Target, probable molybdenum cofactor guanylyltransferase from Bacilli (possibly one domain of it): MGNIAGLLLAGGQSRRFGSPKAFLRMDEKYFYQYSVDSLREITVSIVMITNTELKALFDEEADDLAIITDNEYFKGAGPLAGMYTGMEYLSADWYITAPIDVPFINTAIFHTLLSYEKENIDAVVPVVSGEIQPLISIYHHSVKEVILEQLQKEILSVHRLLENLNVRYIPMKEEKCFYNINLREDYYKWIAGPKNENN
Starting binder, a nanobody of 121 residues: QVQLVESGGGLVQAGGSLRLSCTASGYTVSDKNMAWYRQAPGKERELVAAIFGNGRTKYADSVKGRFTISRDNTKNTVSLQMDSLKPEDTAVYYCNAQSIDPETGLFSEFWGQGTQVTVSS

Structure prediction before any mutation:
């Protein structure tokens, strides 16, 4: 098992939510802190990749976390730009990706993914309830060149990236760990929830 | 409904050649991950060759330089040209396709029924 780095993908803002999701809380912790804590147990280095607006907010709140913005050439090009930027910033054999809006994530998921790491595999991607989870995955460092080629062609889709890679897809049953809190309805359902079943 | 149908298998002498073909219906092979796997008696199924959406290819070490995977979008087929065949290449060969629904992210995997390749010494 080589050097492993963590890439926190925070480049998008949910306009449906109305405010930065990164600063919502669960159990006295910010959402992004759950991802950071999960990655720290298993990586030697972590970087968050975000936009200029959100970086300014993080510089006021976060400490001991490297926070950068997308490569200028690919600014605004979605998760692939963030992944490329992070892979340029941190040198590693493998990269673990995680978004900042998955407060139920835990390190056990990443241990499972790393158990399938092998030579000639470019990525290990969970499949949960039949759906791929490419932003909570591991990527071999050679994927950086494939991402670059795709970005230069202005093909921004992560699923299109996976179609260019040798991917090991792993069915996983831990559905809650993969929940993105993207809408206020998600927040009420999973975070604010029923109060002792007296709603 | 997706179907993958392999053809081109058979008996061949060592040093000979065969060309396997996988014809897809209900599935478009262009820009998709397609692969050939093989399984010999008493062994686990193993990757032989893959062709990815961007045209890149990958081969098992045991077949590099002897086998060539290719795609024909007009015939909706993926082929495996097998040259310099060895008795060790004897196996059932399977075509494999993977699909990701671009709207839902739903993952699907499809297999053909396989075609026998037998290489006599």
């Amino acid at each position: 098992m080589g050097n492993i780095a963590g890439l926190l993908l925070a480049g998008g803002q949910s306009r449906r939510f109305g405010s930065p999701k990164a600063f919502l809380r669960m159990d006295e912790k910010y959402f992004y802190q759950y991802s950071v804590d999960s990655l720290r147990e298993i990586t030697v280095s972590i970087v968050m990749i975000t936009n200029t607006e959100l970086k300014a907010l993080f510089d006021e709140e976060a400490d001991d976390l490297a926070i950068i913005t997308d490569n200028e050439y690919f600014k605004g090009a979605g998760p692939l730009a963030g992944m490329y930027t992070g892979m340029e910033y941190l040198s590693a054999d493998w990269y673990i990706t995680a978004p900042i809006d998955v407060p139920f994530i835990n390190t056990a998921i990443f241990h499972t993914l790393l158990s399938y790491e092998k030579e000639n595999i470019d990525a290990v991607v969970p499949v949960v309830s039949g759906e791929i989870q490419p932003l909570i995955s591991i990527y071999h460092h050679s994927v950086k060149e494939v991402i670059l080629e795709q970005l230069q062609k202005e093909i921004l889709s992560v699923h299109r990236l996976l179609e260019n890679l040798n991917v090991r897809y792993i069915p996983m049953k831990e559905e809650k760990c993969f929940y993105n809190i993207n809408l206020r309805e998600d927040y009420y359902k999973w975070i604010a929830g029923p109060k002792n079943e007296n709603n | 409904q997706v179907q993958l149908v392999e053809s081109g298998g058979g008996l061949v002498q060592a040093g000979g050649s065969l060309r396997l073909s996988c014809t897809a219906s209900g599935y478009t092979v262009s820009d998709k991950n397609m692969a050939w796997y093989r399984q010999a008696p008493g062994k686990e199924r193993e990757l032989v060759a893959a062709i990815f959406g961007n045209g890149r290819t990958k081969y098992a070490d045991s077949v590099k330089g002897r086998f060539t995977i290719s795609r024909d979008n007009t015939k909706n087929t993926v082929s495996l040209q097998m040259d310099s065949l060895k008795p060790e290449d004897t196996a059932v060969y399977y075509c494999n396709a993977q699909s990701i629904d671009p709207e839902t992210g739903l993952f699907s995997e499809f297999w053909g029924q396989g075609t026998q390749v037998t290489v006599s010494s």

Enzymes of this family attach a GMP unit to the molybdenum cofactor. The nanobody is numbered sequentially along the chain shown, not by an antibody scheme. Every structure here is modelled, and each reported effect on binding comes from a computed judgement of the interface, not from an experiment.

The site on the target combines a helix, strand residues and loops. The helix offers H159, L162, E163 and N164, and runs into a loop with L165 and N166. The strands contribute V127, V167 and Y169. Other loops supply N120 and D122 on one side, and S129, G130, E131, I132 and P134 on another. The surface is therefore mixed: greasy and aromatic around I132, L162 and Y169, acidic at D122, E131 and E163.

In the starting model, the nanobody meets this surface with all three CDRs. In CDR1, K32 forms a salt bridge with target E163, and the N33 side chain hydrogen-bonds to the backbone of L162 and L165. In CDR2, F52 lies against N164, L165 and N166, G53 pairs backbone to backbone with E163, the N54 backbone bonds to N164, and K58 reaches N120 and D122. In CDR3, Q98 touches Y169, I100 sits among I132, H159, L162 and Y169, and G105, L106 and F107 line the loop from G130 to I132.

Design 1: G105->S

Annotation for G105->S: predicted to be affinity-enhancing. The substitution becomes part of the best design so far. Position 105 lies in CDR3, where the binder's glycine offers only its backbone, paired with the backbone of target I132. Serine keeps that pairing and adds hydrogen bonds to H159 and Y187, while neighboring L106 loses its contact with E131. A likely reason for the gain is that a small polar side chain finds polar partners where glycine has none to offer.

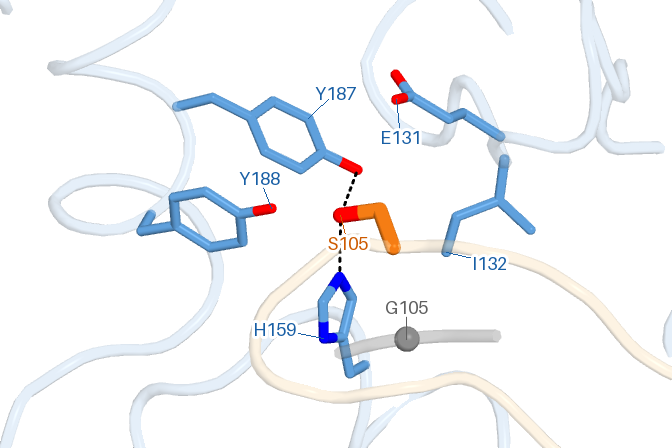
G105->S in close-up, with the old side chain in gray, the new one in orange, and target residues including I132, H159 and Y187 in blue. Each close-up shows one of several predicted models, with close polar atoms joined by dashes; the text goes by what most predictions agree on, which may be fewer bonds.

Design 2: K58->R + Q98->R

Together, K58->R and Q98->R are predicted to strengthen binding to the target, and both are carried forward. K58, in CDR2, already bonds to the backbone of target N120 and forms a salt bridge with D122; arginine does the same. At position 98, in CDR3, glutamine only rests against Y169. Arginine keeps that contact and adds a hydrogen bond from its side chain to the backbone of V167. In CDR1, K32 loses its salt bridge with E163 and N33 changes its hydrogen bonding. The new bond at V167 may account for part of the gain, but the two substitutions are not separated.

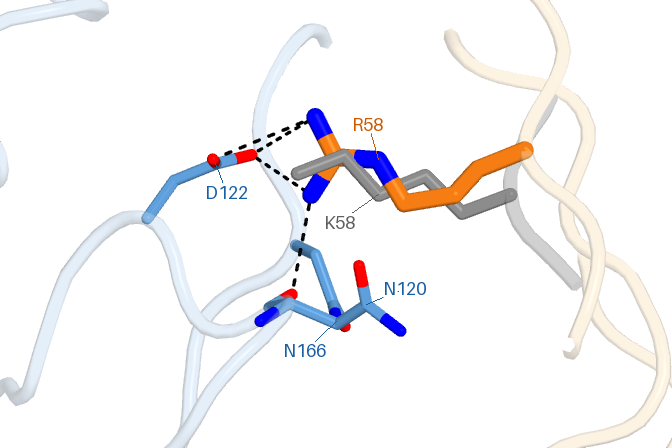
K58->R in close-up, with target residues N120, D122 and N166.

Design 3: N33->P + S105->Y

If N33->P and S105->Y are introduced together, the predicted verdict for binding is improvement, and the pair joins the best design so far. N33, in CDR1, bonds to E163 through its backbone and to the backbone of L165 through its side chain. Proline gives up both bonds and keeps only its contact with E163. At position 105, tyrosine loses serine's bond to H159, keeps the backbone pairing with I132, and lies against I132 and P134. Nearby, P102 gains contact with H159 while I100 loses Y169. The larger aromatic side chain probably suits the nonpolar surface of I132 and P134, though the share owed to each substitution is unknown.

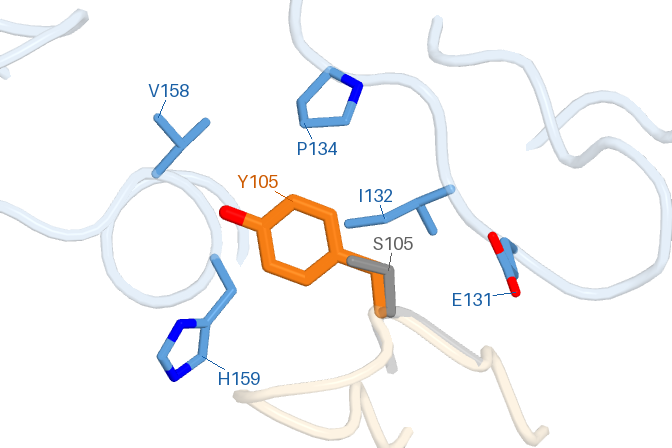
S105->Y in close-up, with target residues I132, P134 and H159.

Design 4: P102->F + F107->L

The predicted effect of P102->F with F107->L on binding is detrimental, and neither is kept. Both positions are in CDR3. F102 touches H159, just as proline does. F107 normally rests against V127, I132 and Y169 while its backbone pairs with G130; leucine keeps the pairing and the contacts with I132 and Y169 but loses V127. The smaller, non-aromatic side chain may fill this greasy patch less well, although the larger residue at 102 could also contribute.

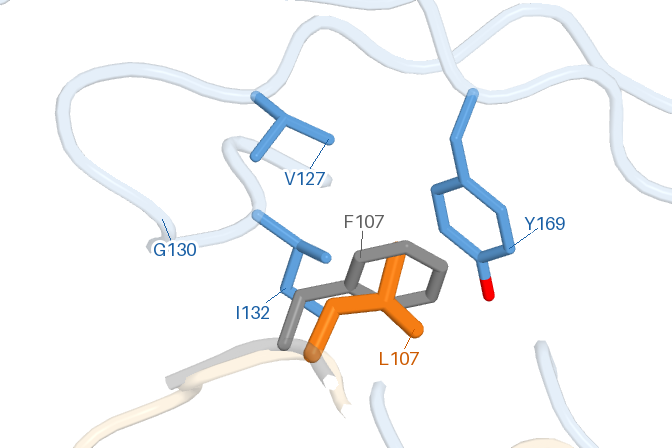
F107->L in close-up, with target residues V127, G130, I132 and Y169.

Design 5: G53->K

Annotation for G53->K: predicted to be affinity-reducing. The best design so far stays as it was. G53 sits in CDR2, its backbone paired with that of target E163. Lysine preserves the pairing and lies against E163 and R160, but it also brings its positive charge close to that of R160. Repulsion between the two is the likely cost, and the model shows no salt bridge with E163 to offset it.

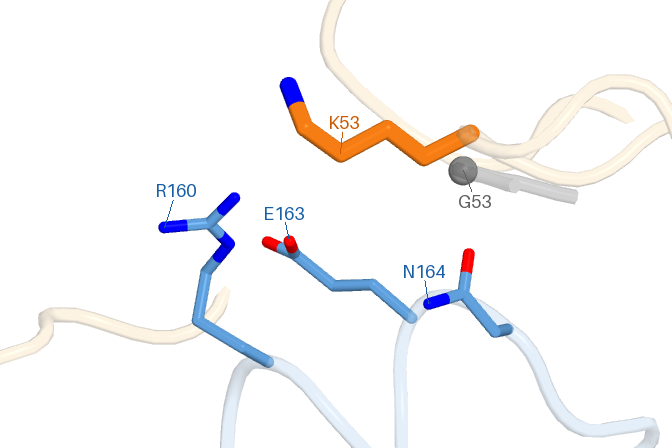
G53->K in close-up, with target residues R160, E163 and N164.

Design 6: I100->P + Y105->L

I100->P and Y105->L together are predicted to weaken binding to the target by a large margin, so both are set aside. I100, in CDR3, nestles against I132, H159 and L162. Proline loses L162, but touches Y169 and gains a backbone hydrogen bond to H159. At 105, leucine gives up P134 and turns instead to Y188, I191 and A192, with the backbone pairing to I132 intact. Counting contacts does not explain so large a drop: new ones replace those lost, and the model does not show which substitution does the harm.

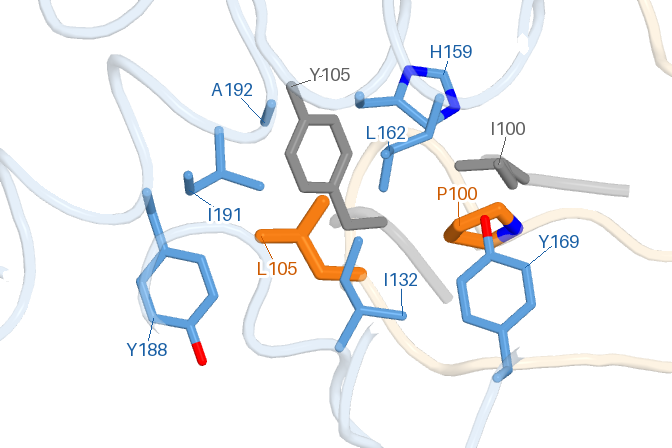
I100->P and Y105->L in close-up, with target residues including I132, L162, Y169 and I191.

Design 7: R56->K + F107->Y

If R56->K and F107->Y are introduced, the predicted verdict for binding is essentially no change, and the best design so far is retained. R56, in CDR2, makes only slight contact with V146 and N164; lysine forms a salt bridge with E149. At 107, tyrosine reproduces every contact of phenylalanine: V127, I132, Y169 and the backbone pairing with G130. The kept aromatic ring plausibly explains why this position accepts the exchange, while the added salt bridge brings no visible net benefit.

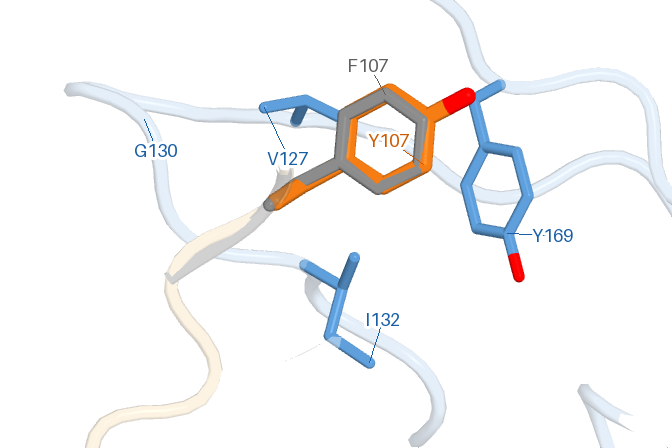
F107->Y in close-up, with target residues V127, G130, I132 and Y169.

Design 8: F52->Y + Y59->F

The predicted effect of F52->Y with Y59->F on binding is neutral, and neither is adopted. Both residues belong to CDR2. Y52 lies against N164, L165 and N166 exactly as phenylalanine does, and its hydroxyl finds no recorded partner. Y59 has only a faint contact with N120, which phenylalanine loses, while R58 gains contact with N166. With the aromatic contact at 52 preserved and little at stake at 59, a level result is unsurprising.

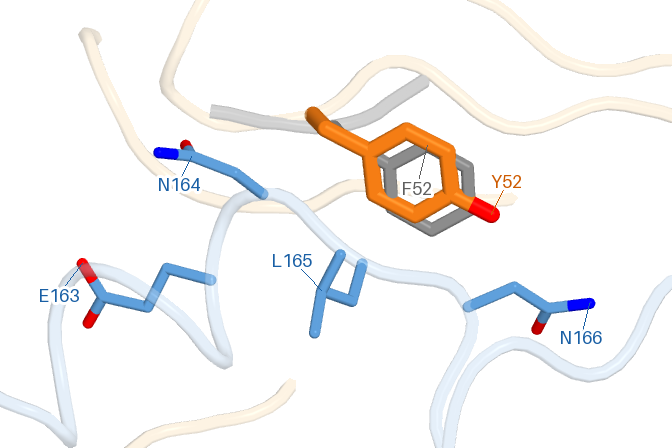
F52->Y in close-up, with target residues E163, N164, L165 and N166.

Design 9: P33->R + F52->W

Annotation for P33->R with F52->W: predicted to be strongly affinity-reducing. The best design so far is unchanged. In CDR1, R33 retains only a slight contact with E163, and no salt bridge forms despite the opposite charges. In CDR2, W52 keeps all of phenylalanine's contacts and adds a side-chain hydrogen bond to the backbone of L165; R56 also gains a salt bridge with D122. The contacts alone do not account for the size of the loss. Both new side chains are larger than the old ones, so crowding is possible but unproven.

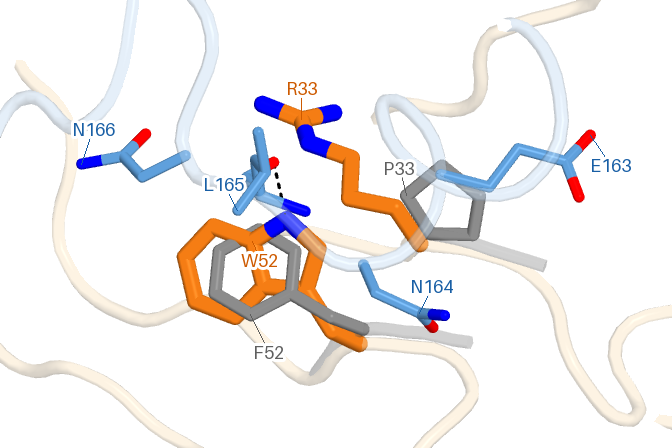
P33->R and F52->W in close-up, with target residues E163, N164, L165 and N166.

Design 10: R98->V + I100->Y

R98->V and I100->Y together are predicted to weaken binding to the target greatly, and they are not carried forward. Both lie in CDR3. V98 has no steady contact with the target, so the hydrogen bond to the V167 backbone and the contact with Y169 both disappear. Y100 stays against I132 and H159, exchanges L162 for E163, and bonds to the backbone of H159 and E163. Losing arginine's polar and charged reach is a plausible cause, but the change at 100 may also matter.

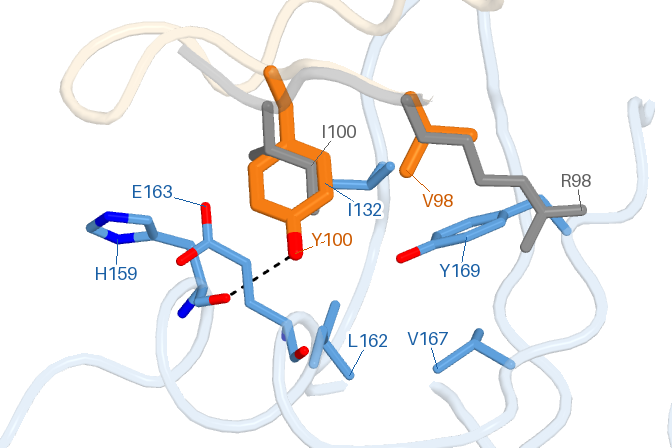
R98->V and I100->Y in close-up, with target residues including H159, L162, V167 and Y169.

Design 11: N54->K + Y105->F

If N54->K and Y105->F are introduced, the predicted verdict for binding is severe impairment, and the best design so far stands. N54, in CDR2, touches N164 and bonds to it through its backbone. Lysine keeps both interactions but places a positive charge near target K153. F105 retains tyrosine's contacts with I132 and P134, and G53 and R56 even gain bonds. Repulsion from K153 is the clearest candidate for the loss, though losing the hydroxyl at 105 cannot be excluded.

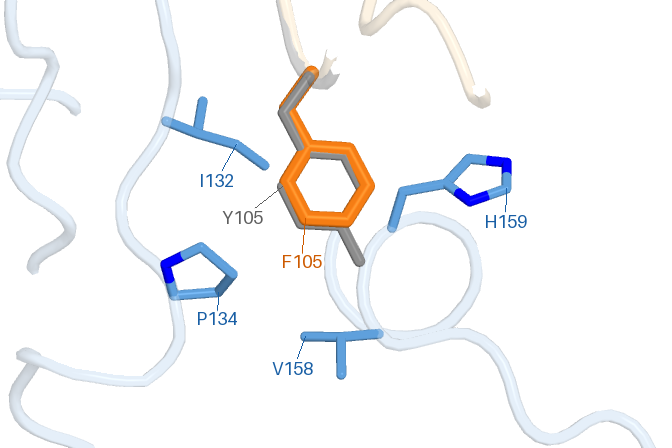
Y105->F in close-up, with target residues I132, P134, V158 and H159.

Design 12: G53->L + Y105->Q

The predicted effect of G53->L with Y105->Q on binding is detrimental, so neither is retained. L53 loses the backbone pairing with E163, touches R160, and gains a backbone hydrogen bond to N164. Q105 keeps its backbone pairing with I132, but its side chain no longer rests against I132 or P134. A polar, non-aromatic side chain is probably a poor substitute on that nonpolar surface, and the lost pairing at 53 may add to the cost.

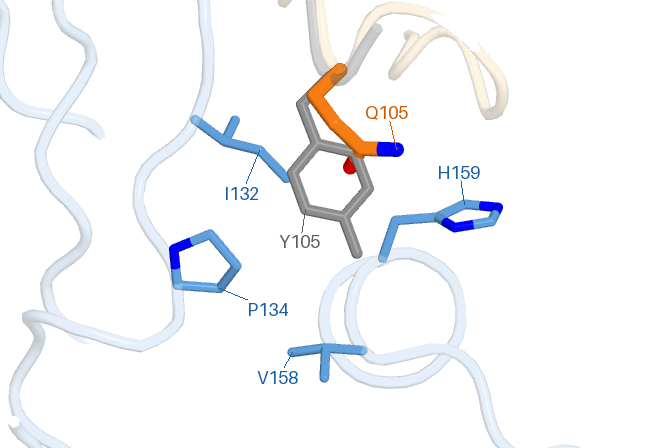
Y105->Q in close-up, with target residues I132, P134, V158 and H159.

Design 13: D31->G + R58->Y

Annotation for D31->G with R58->Y: predicted to be roughly affinity-neutral. The best design so far is kept. Position 31, in CDR1, has only a slight contact with E163 before and after. In CDR2, Y58 lies against N120 but loses arginine's salt bridge with D122. Neighboring R56 then forms its own salt bridge with D122 and bonds to the backbone of N164. This suggests that one arginine can stand in for the other in answering the acidic D122.

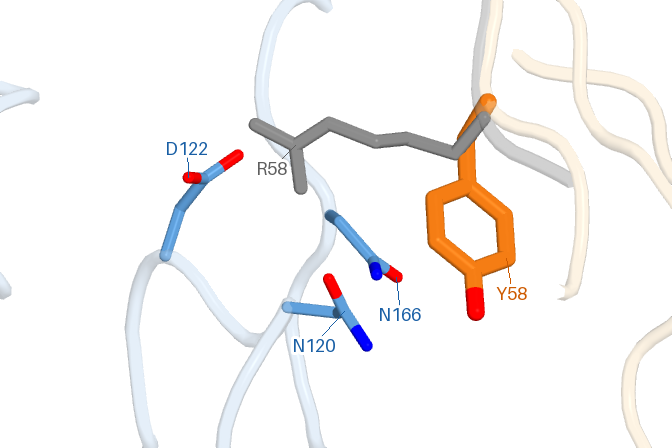
R58->Y in close-up, with target residues N120, D122 and N166.

Design 14: L106->R

L106->R is predicted to leave binding to the target about unchanged, and it is not carried forward. L106, in CDR3, rests against G130 and E131. Arginine makes only slight contact with S129, G130 and E131, and forms no salt bridge with the acidic E131. The edge of the site here seems undemanding, since exchanging a greasy side chain for a charged one costs little.

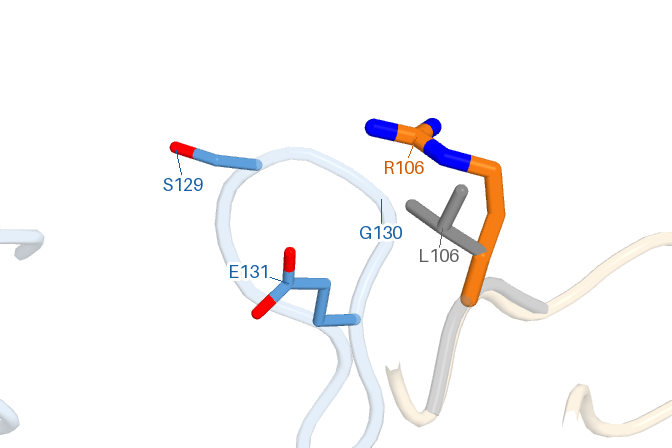
L106->R in close-up, with target residues S129, G130 and E131.

Design 15: G53->S + Y105->V

If G53->S and Y105->V are introduced, the predicted verdict for binding is little or no change, and the best design so far remains in place. S53 keeps the backbone pairing with E163 and adds hydrogen bonds from its side chain to both the backbone and side chain of that residue. V105 keeps its pairing and contact with I132, touches E131, and loses P134; P102 and L106 lose contacts nearby. The small polar serine may offset what the shorter valine gives up, but the pair cannot show this directly.

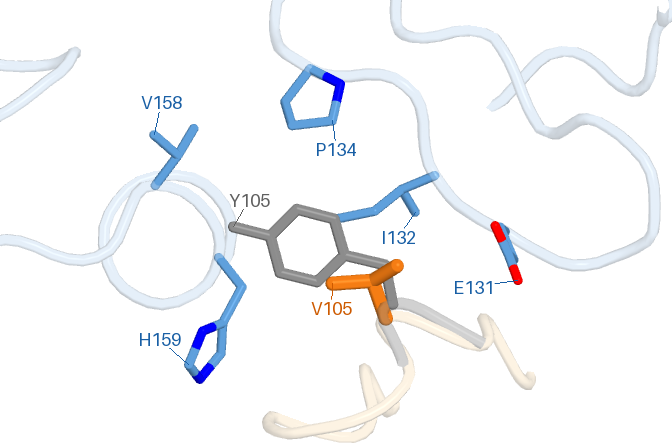
Y105->V in close-up, with target residues E131, I132, P134 and H159.

The final design

The best design overall is the one reached with N33->P and S105->Y. It differs from the start at four positions, P33, R58, R98 and Y105, and its predicted binding is far better than the starting design's.

Final binder: QVQLVESGGGLVQAGGSLRLSCTASGYTVSDKPMAWYRQAPGKERELVAAIFGNGRTRYADSVKGRFTISRDNTKNTVSLQMDSLKPEDTAVYYCNARSIDPETYLFSEFWGQGTQVTVSS

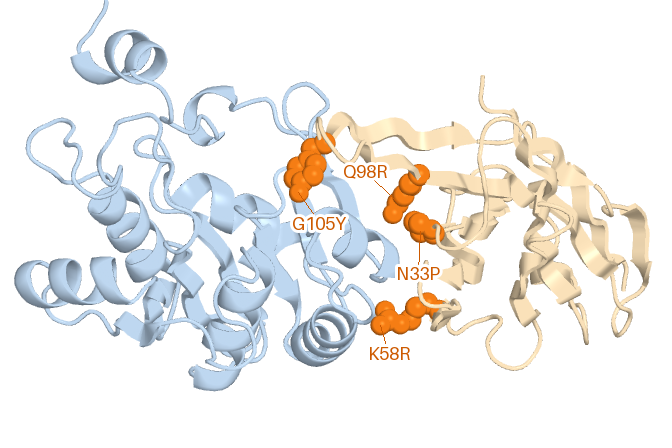
The whole final complex, with the target in pale blue, the binder in pale orange, and the side chains that differ from the start as orange spheres.

What this target wants from a binder

The predictions favor a CDR3 that covers the greasy patch and reaches its polar edge. Position 107 calls for an aromatic ring: phenylalanine and tyrosine score alike, while leucine appears in a weaker pair. At 100, isoleucine is the safest choice, since proline and tyrosine both occur in much weaker pairs. Arginine at 98 can serve the V167 backbone and Y169. At 105, serine improves on glycine by itself, and tyrosine arrives in a further gain; valine is tolerated beside S53, whereas leucine, phenylalanine and glutamine appear only in losing pairs.

In CDR2, position 52 accepts phenylalanine or tyrosine, with tryptophan doubtful. Position 53 should stay small, as glycine or serine, to keep the pairing with E163. Lysine is best avoided there, near R160, and probably at 54, near K153. An arginine at 58 or 56 can answer D122. In CDR1, proline at 33 belongs to the best design, while arginine there is suspect. Position 106 leaves room for choice. Where substitutions were made together, these preferences remain tentative.